Minibinder design against phosphoglycerate mutase

The target is phosphoglycerate mutase from Cytophagales.

Target sequence: MGRYLLLFVLIVTGYLNLDARQSGKEKISRELATVQAGTTTVYVVRHAEKDTRNSNDQDPELTDAGRKRALALKAYLEDVKVDAFFSTPYKRNQQTITPLAQGRPIQFYESHAYTLLRDKILAEYKGKTVVVVGHSNTVLPIIEAFGAKKPISEITDSDYDNIFKLTVSPKGKARVEAHKFGAPMAATSRL

Starting design: MTVAELYEKDEEFRRKFNAAVEALKRQLKRRGISKEKASKLLEIILSLKIPYNEESREEFYEKAKEIGFKDPKKVLEIFEELAKNAFEEPK

Co-folded model of the target and the binder:
Amino acid sequence: MGRYLLLFVLIVTGYLNLDARQSGKEKISRELATVQAGTTTVYVVRHAEKDTRNSNDQDPELTDAGRKRALALKAYLEDVKVDAFFSTPYKRNQQTITPLAQGRPIQFYESHAYTLLRDKILAEYKGKTVVVVGHSNTVLPIIEAFGAKKPISEITDSDYDNIFKLTVSPKGKARVEAHKFGAPMAATSRL
Amino acid sequence: MTVAELYEKDEEFRRKFNAAVEALKRQLKRRGISKEKASKLLEIILSLKIPYNEESREEFYEKAKEIGFKDPKKVLEIFEELAKNAFEEPK
């Protein structure tokens, strides 16, 4: 990566993160919709354990541990009525949500298009419950795009056991709860 | 230097910038923005200076208003996210 390319990305990243926290347009749009909707619930989770054995594979599948974690996600949410499933196009993301979706449609979104994703969810799934599968470097930014405070400082490459329950009131107030699911990382990360 | 000059100079930047632009074109099409208006917007983006900073953003806002975008801050926000998507690998 060239010097100019790295500098451009860093600057753009900083501006996007700052703007995502404080969008007044999000608040106004939600206030106009409050007559019609209850609380919107968004579960945000990173894809499960990916196969790293081939460093040239840019779209790796889940490992066996990852497939077990996808089943754990299904179990964690088995009593929750989920109205929509969002994934990036990556195999690992789709495979994480597929057991839970049980043949229902999975909607694709662009990995870093957090404002576009938020706007779609709040426009089309107001008062509903959705599940979003993201990446270690996108899960917390997605939460911030809804206006919630980051619940933890980072998700590392080895962290696969976090699930975040994001709730947005009809007036647009966002809150987040951090939870764990499936096998603990300390017991399962031996690679 | 400008975005256009970096685009001509750096093959990796060009490839990733093209991906961001194609995604932006899809978003503009969904919103009913004409091909002519979209092309003028892209000319504005290519004219922006590097390093990209608040002066760059203000220049964009002024020029996008001139060609008829009612909410240039929203338009730039969309492009900045799509650029980040093209330049940063998801993990």

All structures and binding effects described here are computed predictions, not measurements.

In round 1, the predicted effect of Y52D/L82V on binding is negative. The mutations put an acid in a binder loop and shorten a hydrophobic side chain in helix 5. Neither the starting design nor the variant docks with confidence, so contacts cannot explain the loss. The starting sequence remains the working design.

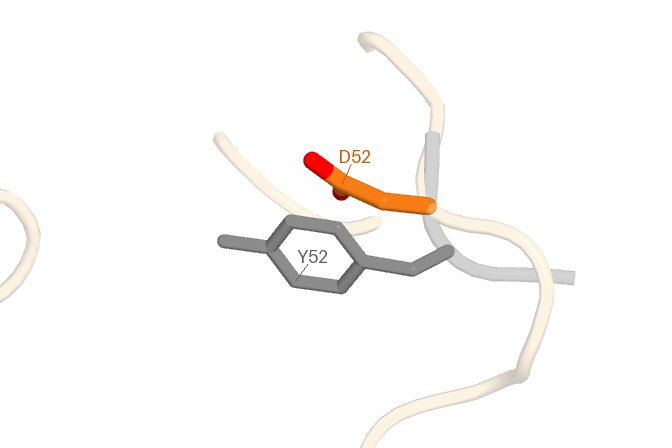
Y52D, with the old binder overlaid on the new pose, the old side chain gray and the new one orange; target residues, blue in close-ups, are too distant to appear. Dashes in these pictures mark polar contacts in a single prediction; the text counts only contacts that most of the models share.

Round 2 scores F13L/R26H/E77L/N85L against the target and predicts a loss in affinity. The first pair sits in helix 2, and the second replaces polar residues of helix 5 with leucine. There is still no reliable pose to interpret, and the set is dropped.

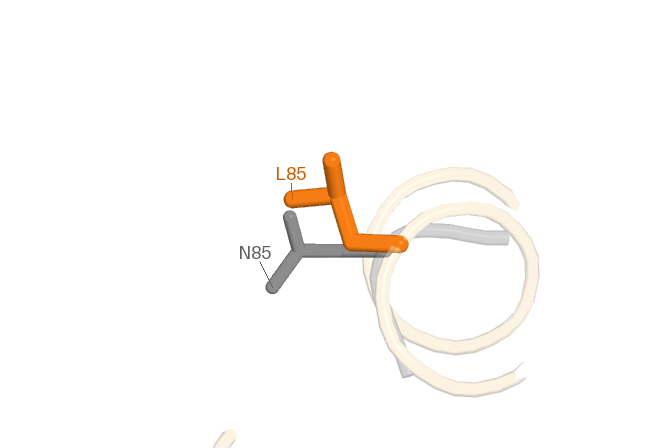
N85L, with the old binder overlaid on the new pose and no target residue near enough to draw.

Round 3 evaluates R57K/K84L, which is expected to bind more strongly than the working design. A credible pose now appears. Binder Leu84, in helix 5, packs against target Thr13 and His112, while Lys57, in helix 4, grazes target Tyr15 and Leu16. Leucine plausibly offers a better packing surface than a charged lysine, though the mutations are not tested separately. Both are carried forward.

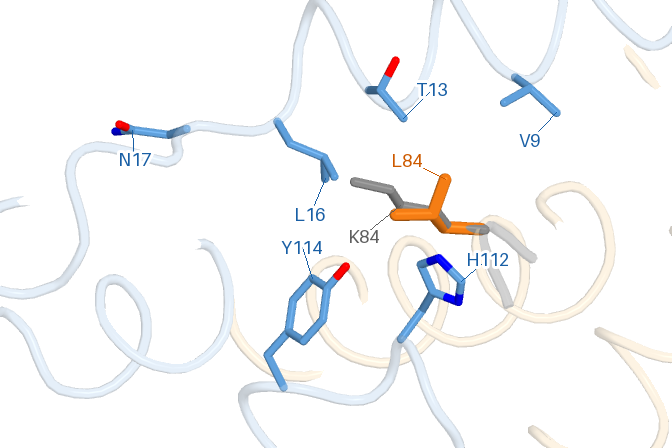
K84L, with target residues including Thr13, His112 and Tyr114.

In round 4, E12D ranks about level with the working design for predicted binding. Binder Glu12, in helix 2, only brushes target Leu5, and the shorter aspartate makes no lasting contact. So marginal a contact seems to contribute little, and Glu12 stays.

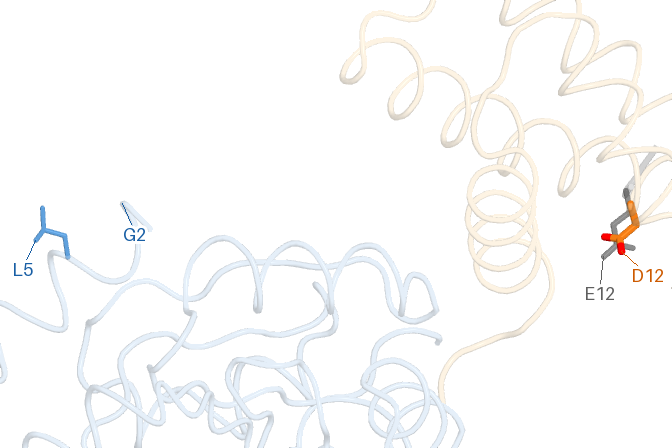
E12D, with target Gly2 and Leu5.

With N85S in round 5, the binder's modelled hold on the target tightens greatly. Binder Asn85, in helix 5, hydrogen-bonds to target Glu110 and Ser111 and to the backbone of Ser111 and His112, and packs on His112. Serine instead bonds to the backbone of His112 and Ala113 and packs against Glu110 and His112. Elsewhere, binder Glu81 gains a hydrogen bond to the target Leu116 backbone and binder Leu82 meets Glu110, while binder Glu88 loses its bond to target Asn137. The smaller polar side chain probably lets the helix seat better against this target loop. Ser85 joins the working design.

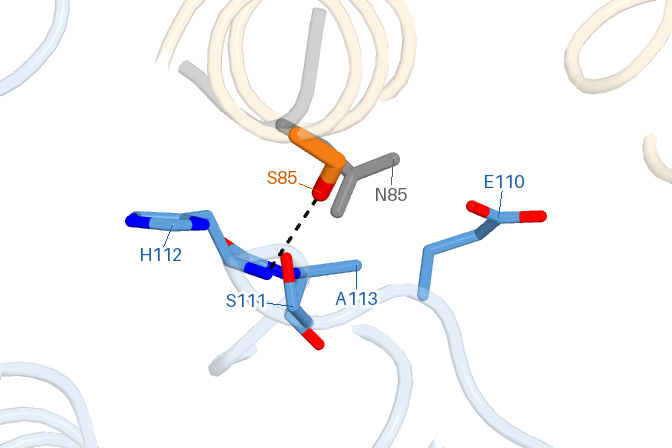
N85S, with target Glu110, Ser111, His112 and Ala113.

In round 6, K57R/K74E/L84F/K91R has a negative effect on predicted binding. Binder position 57 stops packing on target Tyr15. In helix 5, Lys74 forms a salt bridge with target Asp119, despite lying near the like-charged Arg118, whereas Glu74 makes no stable contact. Phe84 packs on target His112 as leucine does. At the binder's C-terminus, Arg91 keeps the backbone hydrogen bonds to target Arg46, His47 and Asn137 and adds a salt bridge to Asp157. Losing the Asp119 pairing may outweigh that addition, but no mutation is isolated, and none is kept.

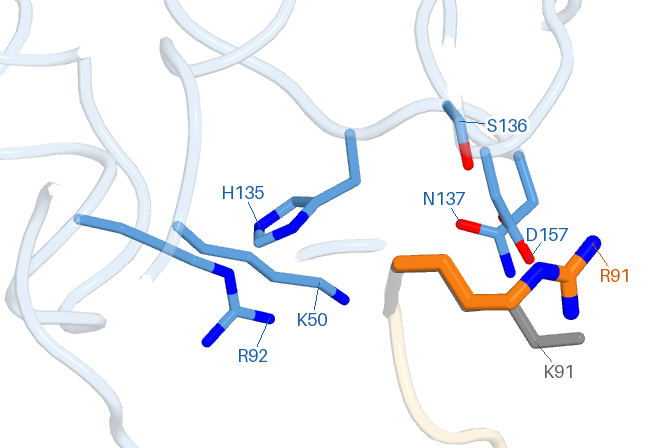
K91R, with target residues including Arg92, His135, Asn137 and Asp157.

Round 7 scores L76V/K91Y and predicts a gain in affinity. Binder position 76, in helix 5, stays clear of the target with either residue. Tyr91 makes the same backbone bonds as lysine and likewise packs on target Asn137. The pose shifts, giving binder Glu77 a hydrogen bond to target Thr115 and taking Ser85 out of its packing with His112. The mutated residues' own contacts do not explain the gain. Both mutations are carried forward.

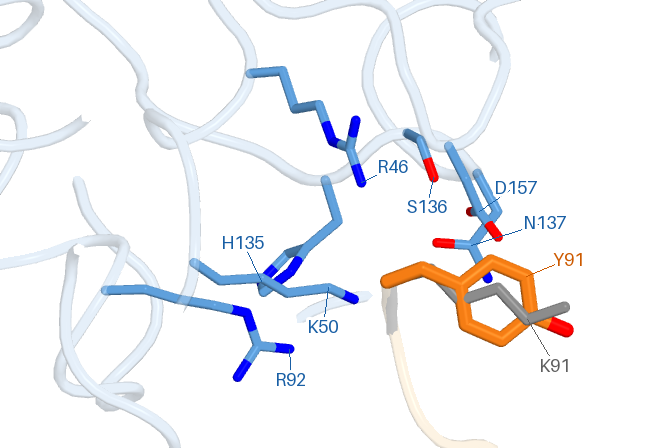
K91Y, with target residues including Arg46, Lys50, Arg92 and Asn137.

Round 8 evaluates A23K/E81D, which is expected to bind about as strongly as the working design. In binder helix 2, Ala23 scarcely reaches target Glu110, while lysine packs against it and forms a salt bridge. In helix 5, Asp81 preserves glutamate's hydrogen bonds to target Thr115 and to the backbone of Tyr114, Thr115 and Leu116, suggesting that either carboxylate suits the exposed amides at the start of this target helix. As the pose moves, binder Glu77 trades its Thr115 bond for a salt bridge with target Arg118, and binder Leu82 and Ser85 stop packing on Glu110. Gains and losses may cancel, and the pair is not adopted.

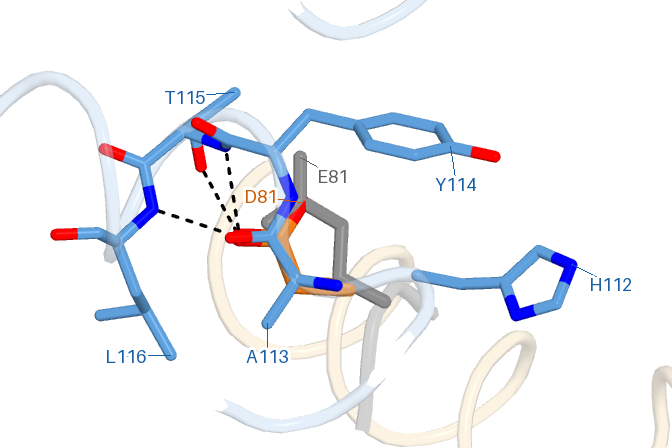
E81D, with target His112, Ala113, Tyr114, Thr115 and Leu116.

In round 9, E77L/L84E/S85Y/E89Y ranks far below the working design for predicted binding, and no dependable pose remains. Leucine cannot reproduce binder Glu77's hydrogen bond to target Thr115, glutamate puts a charge where Leu84 packs on target His112, and tyrosine is probably too bulky for the place Ser85 occupies against the target backbone. Binder Glu89, in the C-terminal tail, has only glancing contacts to lose. The causes cannot be separated, and the set is discarded.

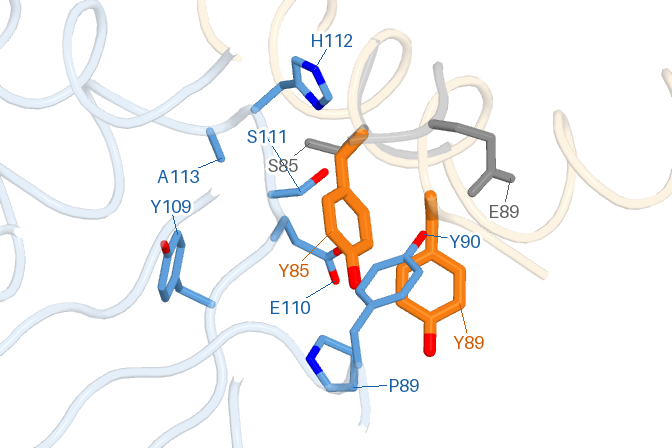
E89Y and S85Y, overlaid on the earlier design's pose, with target residues including Tyr90, Glu110, Ser111 and His112.

With K74L in round 10, the modelled hold on the target loosens sharply. The salt bridge from binder Lys74 to target Asp119 disappears, and leucine merely skims Thr115. The pose shifts, binder Glu77 leaves Thr115, and Glu81 loses its bond to the target Leu116 backbone. A positive charge facing Asp119 appears to steady this end of the interface, so Lys74 is retained.

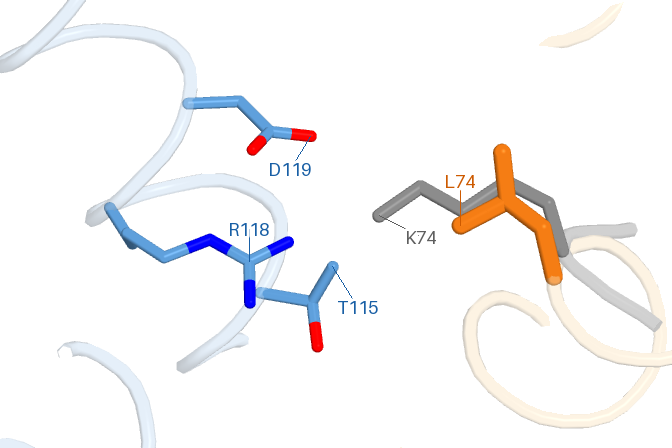
K74L, with target Thr115, Arg118 and Asp119.

In round 11, the predicted effect of P90V on binding is strongly negative. Binder Pro90, in the tail, packs against target Tyr90, Ser111 and His135, and its backbone hydrogen-bonds to Arg92. Valine still reaches Tyr90 and His135 and picks up His112, but loses Ser111 and the Arg92 bond. In the altered pose, binder Glu77 leaves target Thr115 and Ser85 leaves Glu110. Proline's ring probably holds the tail in a shape that hydrophobic bulk alone cannot supply. Pro90 stays.

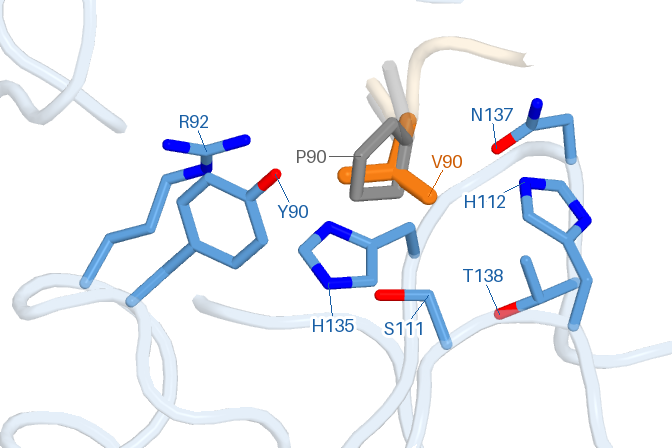
P90V, with target residues including Tyr90, Arg92, Ser111 and His135.

Round 12 scores K74Y/E81F/S85I/E88H and predicts a large loss in affinity, with no trustworthy pose. The mutations remove the binder's charge facing target Asp119 and the side chains at 81 and 85 that hydrogen-bond to the target backbone. They also replace Glu88, which packs on target His112. Stripping away these polar anchors together is a likely cause, and the working design is unchanged.

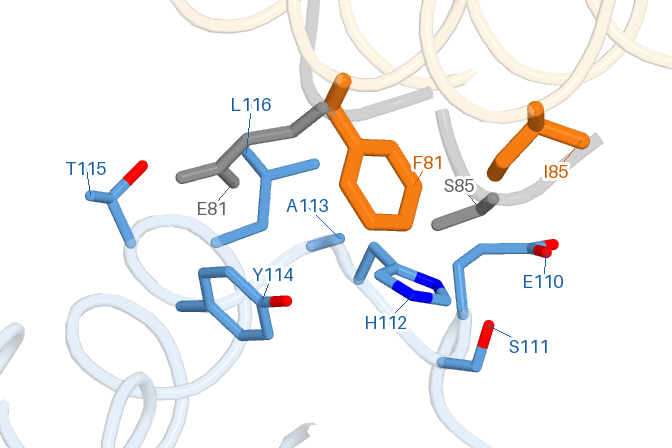
E81F and S85I, overlaid on the earlier design's pose, with target Glu110 through Leu116.

Round 13 evaluates E89D/P90I, which is expected to bind far more weakly than the working design. Binder Asp89 makes backbone hydrogen bonds to target His112 and Asn137, which glutamate only grazes. Ile90 packs on target Tyr90 and His135 but, like valine, loses Ser111 and the Arg92 bond, and a shift again breaks binder Glu77's bond to Thr115. The resemblance to round 11 points to the missing proline, although Asp89 may contribute. Neither is kept.

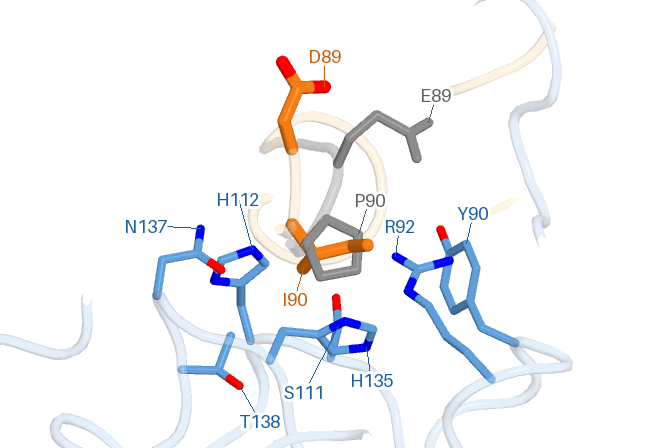
P90I and E89D, with target residues including Tyr90, Arg92, His112, His135 and Asn137.

In round 14, L42I/K49E/K74L/E77R ranks above the working design for predicted binding. Binder positions 42, in helix 3, and 49, in a loop, lie off the interface before and after. Leu74 gives up the salt bridge to target Asp119, but Arg77, about a helical turn along, takes it over despite the nearby target Arg118. Arginine also keeps glutamate's hydrogen bond and packing with Thr115, and binder Ser85 packs on His112 again. Since K74L alone is so costly in the predictions, the relocated charge probably compensates for it, though E77R is not tested by itself. The whole set is carried forward.

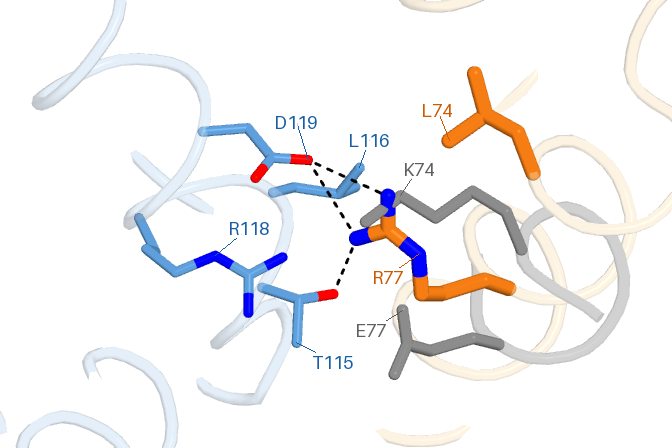
E77R and K74L, with target Thr115, Leu116, Arg118 and Asp119.

With E81M/P90W in round 15, the modelled hold loosens greatly and the pose becomes unreliable. Methionine lacks the carboxylate with which binder Glu81 bonds to the target backbone from Tyr114 to Leu116, and tryptophan replaces the compact proline lying against target Tyr90 and His135. Either could account for the loss, and both are dropped.

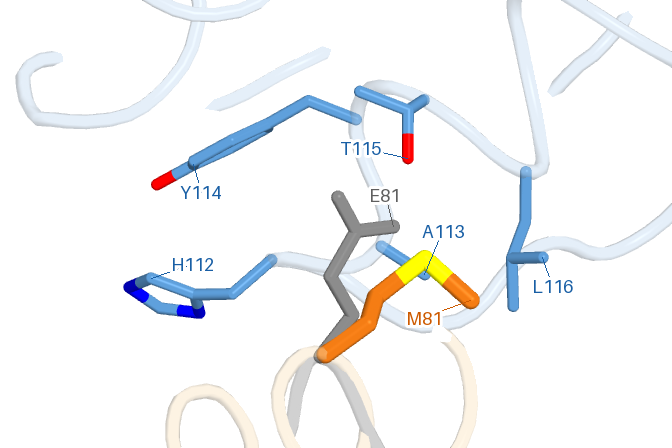
E81M, overlaid on the earlier design's pose, with target His112 through Leu116.

The best design overall comes from round 14 and carries L42I/K49E/R57K/K74L/L76V/E77R/K84L/N85S/K91Y. It has a confidently modelled interface and is predicted to bind far better than the starting design.

Final design: MTVAELYEKDEEFRRKFNAAVEALKRQLKRRGISKEKASKLIEIILSLEIPYNEESKEEFYEKAKEIGFKDPKLVVRIFEELALSAFEEPY

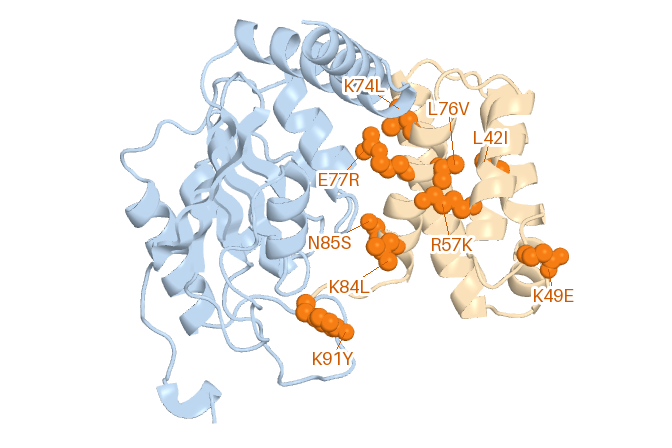
The final complex, with the target pale blue, the binder pale orange and side chains that differ from the start as orange spheres.

The predictions favor a binder that lays helix 5 along target residues Glu110 to Asp119. They favor a small hydrogen-bonding residue at binder position 85, best serine among those tried, and a carboxylate at 81, both engaging the target backbone. They also favor a positive charge within reach of target Asp119, supplied by Lys74 or Arg77. Around these anchors, binder Leu84 and Glu88 pack on target His112, binder Gln27, Ile78 and Leu82 cover Leu116, and binder Arg26 pairs with Glu110, though these contacts are not tested individually.

In the tail, the predictions favor proline at binder position 90, packed against target Tyr90, Ser111 and His135 with its backbone bonded to Arg92. Position 91 bonds to target Arg46, His47 and Asn137 through its backbone, so its side chain appears freer to vary, with tyrosine in the best design. The changes to avoid are replacing Pro90 and leaving target Asp119 without a partner. Large hydrophobic side chains at binder positions 81 and 85 also look unfavorable, although they appear only alongside other mutations.